The target was a response regulator receiver protein from Sporomusaceae: MAKVRILVVDDSPFIHKAVARFFENDEKFEIVGSAYNGKEGSAMYFELKPDVVIMDIVMPIMDGLAAAQEILSKDSQARIIIQSGMQDDELVKKARQMGIKEFILKPVKEGELKKIISALVYNR

The starting design was a 74-residue minibinder: MSEEEKLKEIVFNFVERNLSPESAKIIKEIVEKVLEKDWRERMKEAAKKVPDDEYLPLDEIYNMLKYAQRKLSQ

Backbone model:
Amino acid sequence: MAKVRILVVDDSPFIHKAVARFFENDEKFEIVGSAYNGKEGSAMYFELKPDVVIMDIVMPIMDGLAAAQEILSKDSQARIIIQSGMQDDELVKKARQMGIKEFILKPVKEGELKKIISALVYNR
Amino acid sequence: MSEEEKLKEIVFNFVERNLSPESAKIIKEIVEKVLEKDWRERMKEAAKKVPDDEYLPLDEIYNMLKYAQRKLSQ
Repeated sequence: MAKVRILVVDDSPFIHKAVARFFENDEKFEIVGSAYNGKEGSAMYFELKPDVVIMDIVMPIMDGLAAAQEILSKDSQARIIIQSGMQDDELVKKARQMGIKEFILKPVKEGELKKIISALVYNR
Repeated sequence: MSEEEKLKEIVFNFVERNLSPESAKIIKEIVEKVLEKDWRERMKEAAKKVPDDEYLPLDEIYNMLKYAQRKLSQ
């Protein structure tokens, strides 16, 4: 049984291991890559072809909106979850206008993350 | 008090409440040297020195600094 393959795109040095620990012994999910800005994340998406991307919205070099737009322009089937803080309302509004439907508020919780990933992959 | 100083105080209080004393010392030193352009690299180096079971509150601190930097540049 193939695991759901997850790419995490976030400039934080802390979130990648924290999220990896959520999935460390999980039979359903695996982290296949970690990117630290939107440009790197977009490139890794096409290199790794993950089932789901978890994308932070505020990042240096290329933000999460620009990265999501780049990915979706080349793969309209991409499954993208945007991570945001409460103070990111304007960016979240723009993401919704682009057609992105899946959002998680920080701080990230293991149960919520697994639930939304499952919904994206299996209830498409 | 300046907006930067208010944000530093909020971050220091969160650090004291949520991190071990050793991790708190490392992070406070980064925050105290202000939101310098290399603070992200310093946080990346700090990640190597702090236990990863503290990474969720450390991510919250990282996002507080990221928000502060964005607000100060507006």

The site comprised a target helix bearing Pro13, Phe14, Lys17, Arg21 and Phe22, a neighbouring acidic cluster of Asp10, Asp11 and Asp56, and loops carrying Gln87, Asp88, Lys106 and Pro107. The binder faced it with its third and fourth helices, and each step changed the best design so far. All structures and shifts in binding were computed by a model assessing predicted interfaces, not measured.

## Step 1: M43F, L56F, D59I

Binder Met43 lay against target Phe14, Leu56 against target Ala18 and Phe22, and Asp59 hydrogen-bonded to target Ser12. Introducing two phenylalanines and an isoleucine was predicted to be very harmful, leaving no reliable binding arrangement. The rings may have crowded the target helix, and isoleucine could not supply the hydrogen bond.

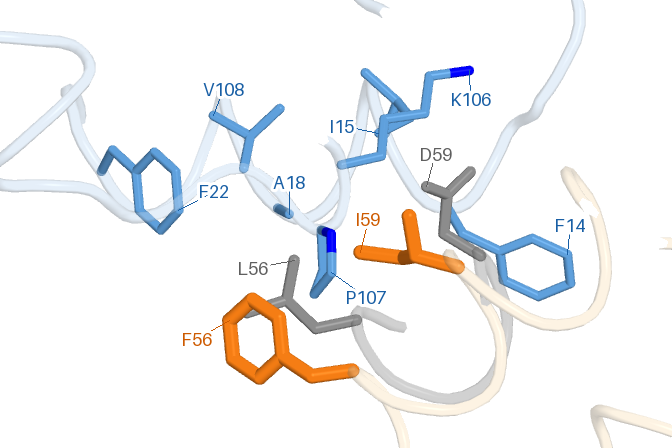
D59I and L56F near target Ile15, Phe22 and Lys106, with old side chains gray, new ones orange and target residues blue. Dashes in these pictures mark polar contacts in a single prediction; only those that persist from model to model count as bonds in the text.

## Step 2: L58K, D59G, Y62F, Y67H

Binder Tyr62 hydrogen-bonded to target Asp11, while Leu58, Asp59 and Tyr67 met target Phe14, Ser12 and Gln87, respectively. The modelled interface deteriorated sharply, and the binder's position became uncertain. Removing the Tyr62 hydroxyl was one plausible cause, as was placing flexible glycine within a helix.

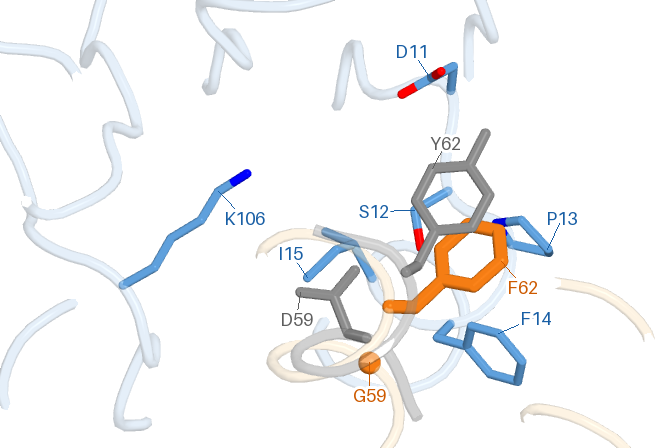
Y62F and D59G beside target Asp11, Ser12 and Phe14.

## Step 3: A47I, Y62T

Binder Ala47 touched target Phe14, and Tyr62 covered the target from Asp11 to Phe14. Their replacement was predicted to impair binding severely. No dependable complex emerged, perhaps because isoleucine needed more room and threonine lacked tyrosine's reach.

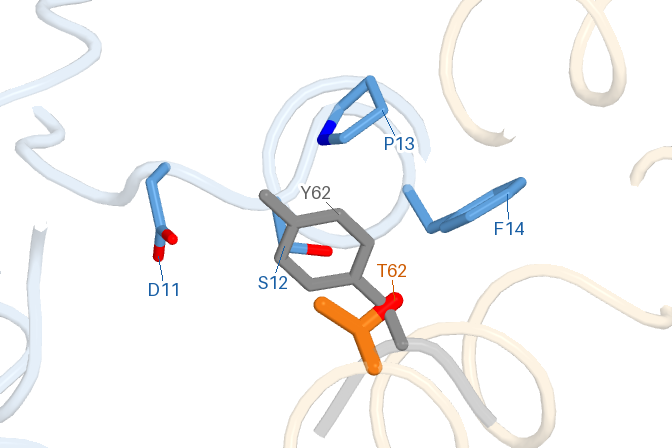
Y62T against target Asp11 through Phe14.

## Step 4: A47Y, V50L, Y62E, N63D

Binder Ala47 and Tyr62 shared target Phe14, Asn63 hydrogen-bonded to target Lys106, and the loop residue Val50 had no lasting partner. The changes were predicted to be highly damaging, with no clear docking position. Glu62 may have been repelled by target Asp11, and Tyr47 may have been too bulky.

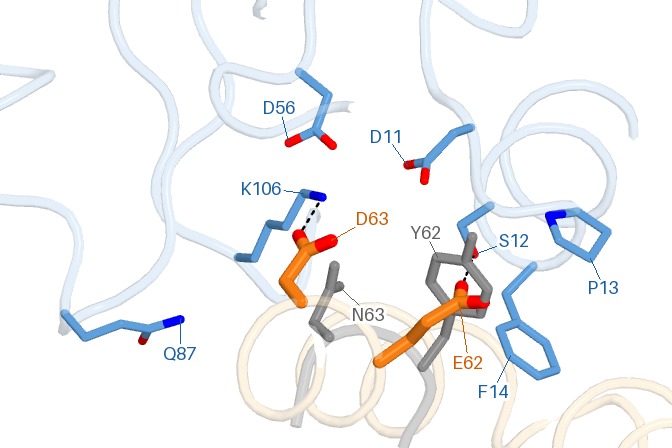
Y62E and N63D near target Asp11, Asp56 and Lys106.

## Step 5: A47T, D53N, L58V

Binder Ala47 and Leu58 rested on target Phe14, and Asp53 grazed target Arg21. These modest changes were predicted to be strongly harmful. Thr47 reached target Pro13, Phe14 and Lys17, while Asn53 made no steady contact. Target Phe14 retained binder position 58 and gained Val50 but lost Tyr62, suggesting that the β-branched side chains had disturbed the fit around its ring.

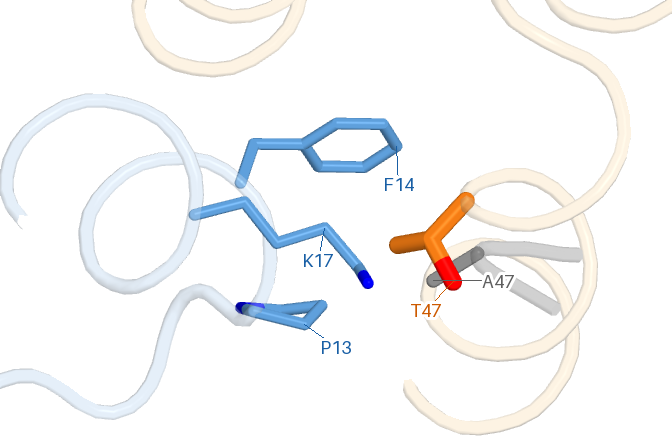
A47T beside target Pro13, Phe14 and Lys17.

## Step 6: D59R, K66F, Y67L

Binder Lys66 formed salt bridges with target Asp11 and Asp56, while Asp59 met target Ser12 and Tyr67 met target Gln87. The combination was predicted to impair binding greatly, and the binder could not be placed reliably. Phenylalanine probably left the acidic cluster without its countercharge, and Arg59 may have repelled target Lys106.

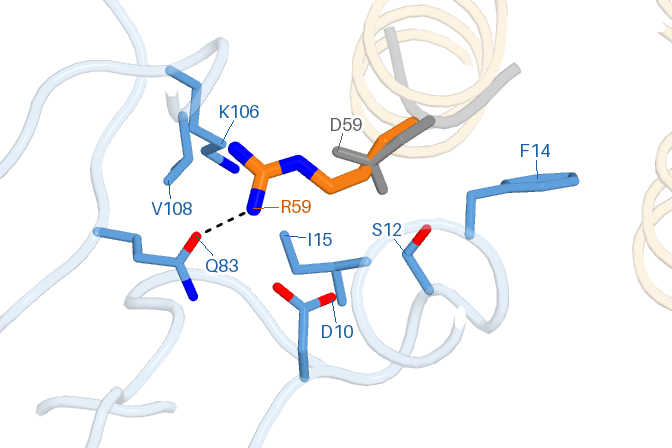
D59R near target Asp10, Ser12 and Lys106.

## Step 7: K48E, D52P, L56E

Binder Lys48 had no stable contact, Asp52 paired with target Arg21, and Leu56 touched target Ala18 and Phe22. The modelled interface improved, and this became the best design so far. Glu48 formed a salt bridge with target Lys17, Pro52 lay against Arg21, and Glu56 still touched Phe22. Binder Ala47 gained target Pro13 and Lys17, while Tyr55 exchanged target Phe14 for Ala18. The new charge pair was a likely contributor, and proline may have steadied the start of the fourth helix, although neither was tested alone.

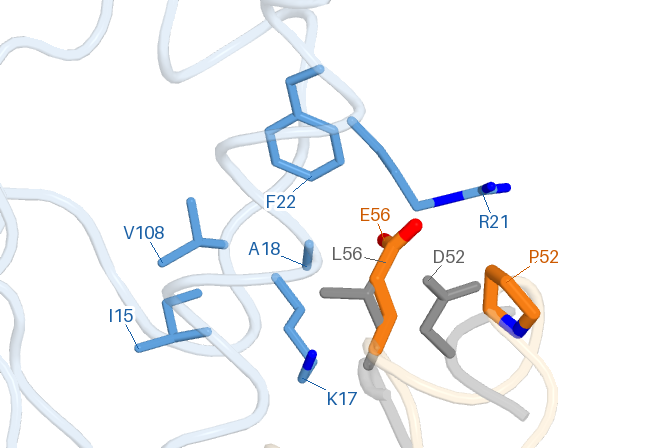
L56E and D52P facing target Ala18, Arg21 and Phe22.

## Step 8: P52A, D53N, L58F, E60L

Binder Pro52 and, marginally, Asp53 touched target Arg21, while Leu58 and Glu60 met target Phe14 and Pro107. This set was predicted to be very damaging. Most contacts survived, although Leu60 only brushed Pro107 and binder Val50 gained Phe14. Such small differences did not explain the loss.

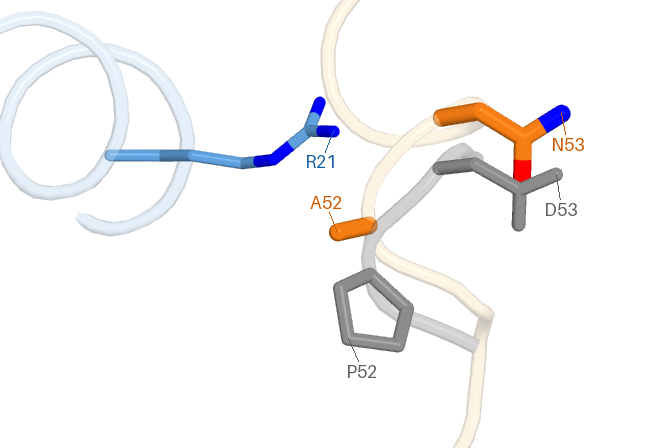
P52A and D53N beside target Arg21.

## Step 9: E48D, P52V, Y55R, K66E

Binder Glu48, Pro52 and Tyr55 together covered target Lys17, Ala18 and Arg21, and Lys66 engaged the acidic cluster. The modelled interface deteriorated drastically, with no well-defined complex remaining. Repulsion was a likely cause, since arginine was introduced opposite basic residues and glutamate opposite acidic ones.

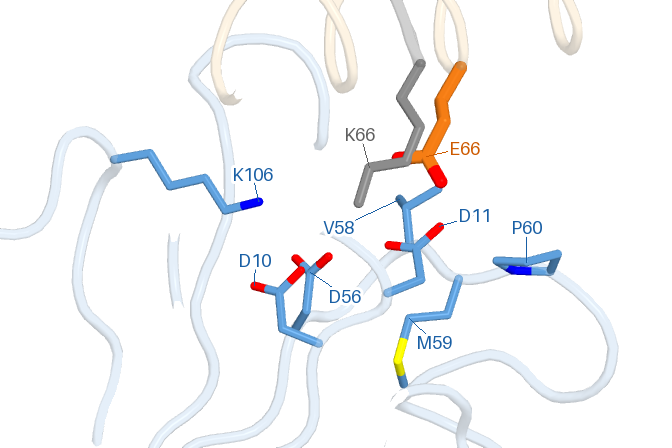
K66E near target Asp10, Asp11 and Asp56.

## Step 10: R40K, A47L, Y62N, R70D

Binder Arg40 and Arg70 formed salt bridges with target Asp11 and Asp88, respectively, and Ala47 and Tyr62 bordered target Pro13 and Phe14. Changing all four was predicted to be severely harmful, leaving the binding arrangement unresolved. Asp70 probably opposed Asp88, and asparagine could hardly replace tyrosine's broad surface.

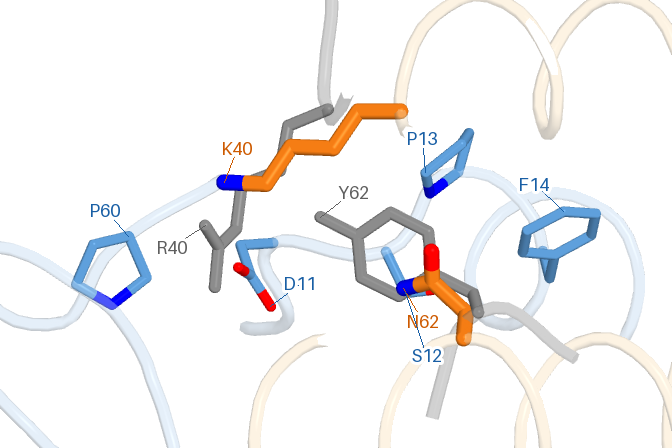
Y62N and R40K around target Asp11, Pro13 and Phe14.

## Step 11: D53Y, D59F, Y62S

Binder Asp53 skimmed target Arg21, while Asp59 and Tyr62 hydrogen-bonded to target Ser12 and Asp11. The replacements were predicted to impair binding heavily. No trustworthy placement resulted, possibly because both polar attachments to this target loop were disrupted together.

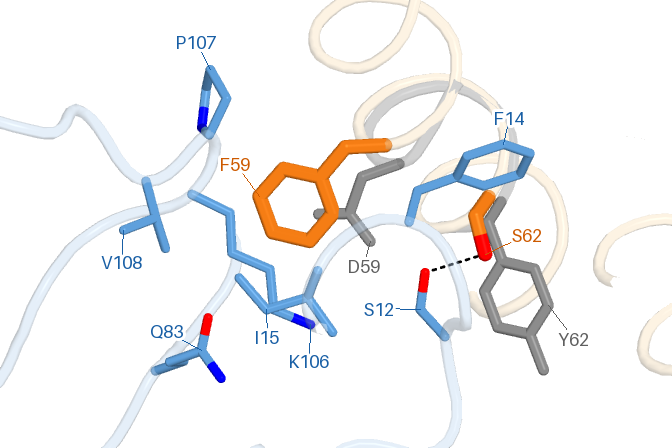
D59F and Y62S near target Ser12, Phe14 and Ile15.

## Step 12: R40K, D59L, E60Y, R70K

Binder Arg40 and Arg70 paired with target Asp11 and Asp88, and Asp59 and Glu60 contacted target Ser12 and Pro107. The changes were predicted to be deeply damaging, and the binder's orientation was uncertain. Because lysine preserved both positive charges, losing Asp59 was a plausible cause, though lysine's shorter reach or the bulk of Tyr60 could also have mattered.

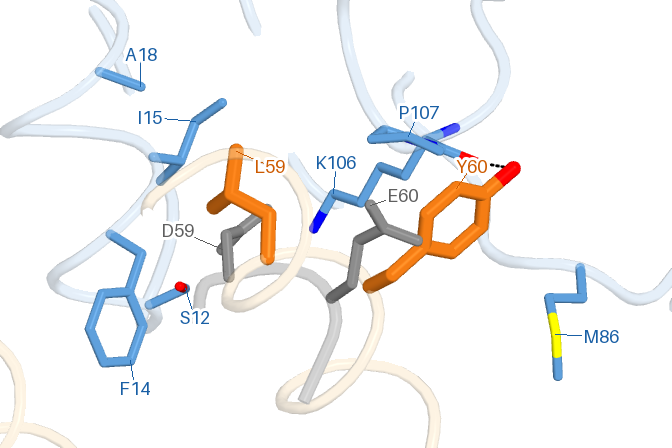
D59L and E60Y near target Ser12, Lys106 and Pro107.

## Step 13: A47S, Y67F

Binder Ala47 sat among target Pro13, Phe14 and Lys17, and Tyr67 leaned on target Gln87. The pair was predicted to be advantageous and was carried forward. Both new residues kept those partners, and binder Lys66 added packing against target Asp11. Serine was apparently small enough to fit and the tyrosine hydroxyl dispensable, but the contacts gave no clear reason for the gain.

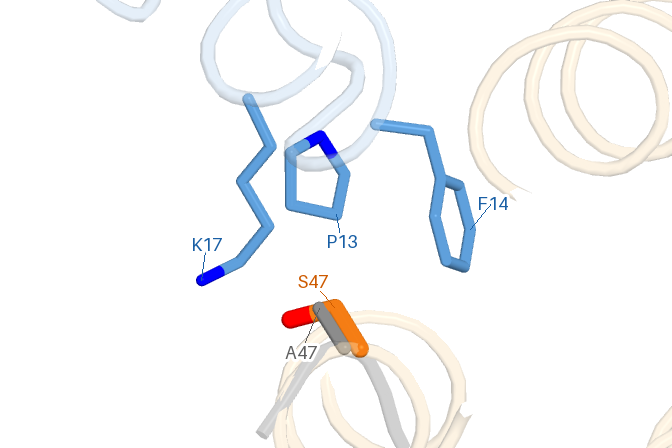
A47S among target Pro13, Phe14 and Lys17.

## Step 14: M43F, P52D, Y55L, F67Y

Binder Met43, Pro52 and Phe67 touched target Phe14, Arg21 and Gln87, respectively, and Tyr55 spanned target Lys17, Ala18 and Arg21. The modelled interface deteriorated greatly. Phe43 and Tyr67 kept the same partners, while Leu55 met target Phe14 and Lys17. That lysine now paired with binder Asp52 and lost Ser47 and Glu48, which may have loosened the third helix's hold.

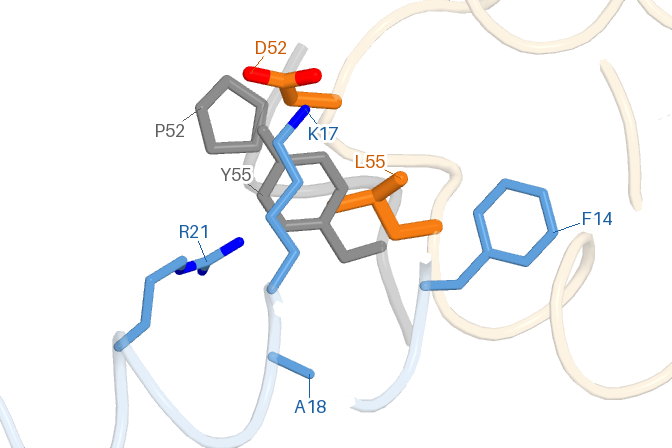
Y55L and P52D facing target Phe14, Lys17 and Arg21.

## Step 15: K37P, K44R, E60V, N63D

Binder Lys37 lay in a loop without a steady partner, Lys44 touched target Pro13, Glu60 touched target Pro107, and Asn63 hydrogen-bonded to target Lys106. Together the changes were predicted to be helpful, and all were retained. Val60 packed against both Lys106 and Pro107, and binder Asp59 gained a salt bridge with Lys106. These gains may have outweighed the costs at Asp63, which lost the hydrogen bond and lay near target Asp56 and Asp88. Pro37 remained unengaged, and Arg44 only grazed Pro13.

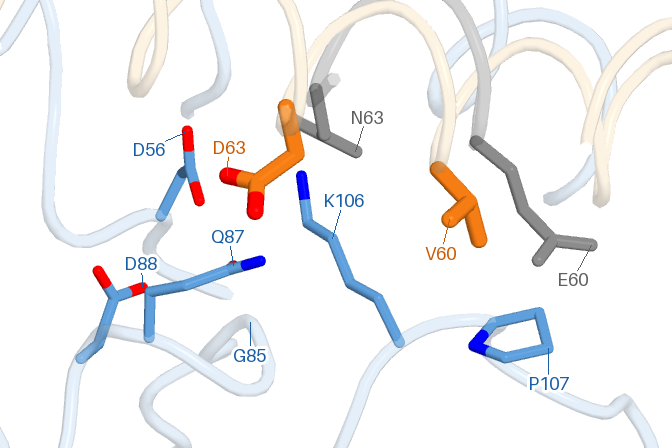
N63D and E60V near target Asp88, Lys106 and Pro107.

## Step 16: R40L, R44Y, Y55E, L58Q

Binder Arg40 paired with target Asp11, Arg44 brushed target Pro13, and Tyr55 and Leu58 covered the target helix from Phe14 to Arg21. This step was predicted to be extremely harmful and yielded no convincing complex. Removing a salt bridge along with nonpolar packing probably cost too much.

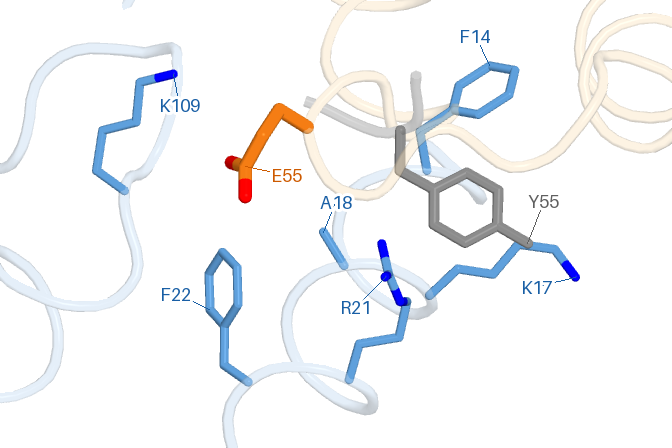
Y55E, overlaid on the earlier design's pose, near target Lys17, Ala18 and Arg21.

## Step 17: D53Y, Y55D

Binder Asp53 lay at the edge of target Arg21, and Tyr55 rested across target Lys17, Ala18 and Arg21. Swapping them was predicted to impair binding sharply. Tyr53 packed against Arg21, and Asp55 touched target Phe14 and paired with Lys17. However, binder Ser47 and Glu48 lost Lys17, and Glu56 lost target Phe22. The binder's own Phe14 and Leu19 now reached target Met86, suggesting a shift in its seating.

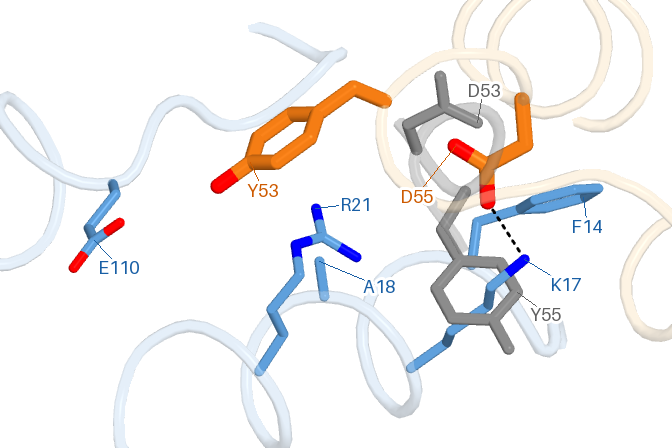
Y55D and D53Y beside target Phe14, Lys17 and Arg21.

## The resulting design

The best design overall combined the changes from steps 7, 13 and 15: MSEEEKLKEIVFNFVERNLSPESAKIIKEIVEKVLEPDWRERMREASEKVPPDEYEPLDVIYDMLKFAQRKLSQ

Its interface was confidently modelled and predicted to be far better than the starting one.

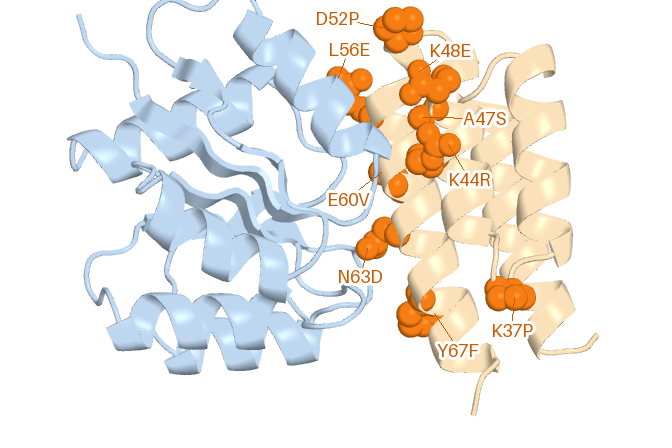
The final complex, with the target pale blue, the binder pale orange and side chains differing from the start as orange spheres.

Because changes always came in groups, preferences at single positions remained inferences. Around the target's acidic residues, the predictions favored binder Arg40, Lys66 and Arg70 as countercharges, Tyr62 for both its ring and its hydrogen bonds, and Asp59 to link target Ser12 and Lys106. Around target Phe14, they favored binder Met43, Leu58 and a small, unbranched residue at 47. Target Lys17 and Arg21 were best matched by binder Glu48, Pro52 and an aromatic Tyr55, and the target loops by nonpolar Val60 and Phe67.

The predictions disfavored every combination that replaced binder Tyr55, Leu58, Asp59 or Tyr62, added bulk beside target Phe14, or removed a positive charge facing the target's aspartates. They also weighed against new salt bridges to target Lys17 that came at the expense of its pairing with binder Glu48.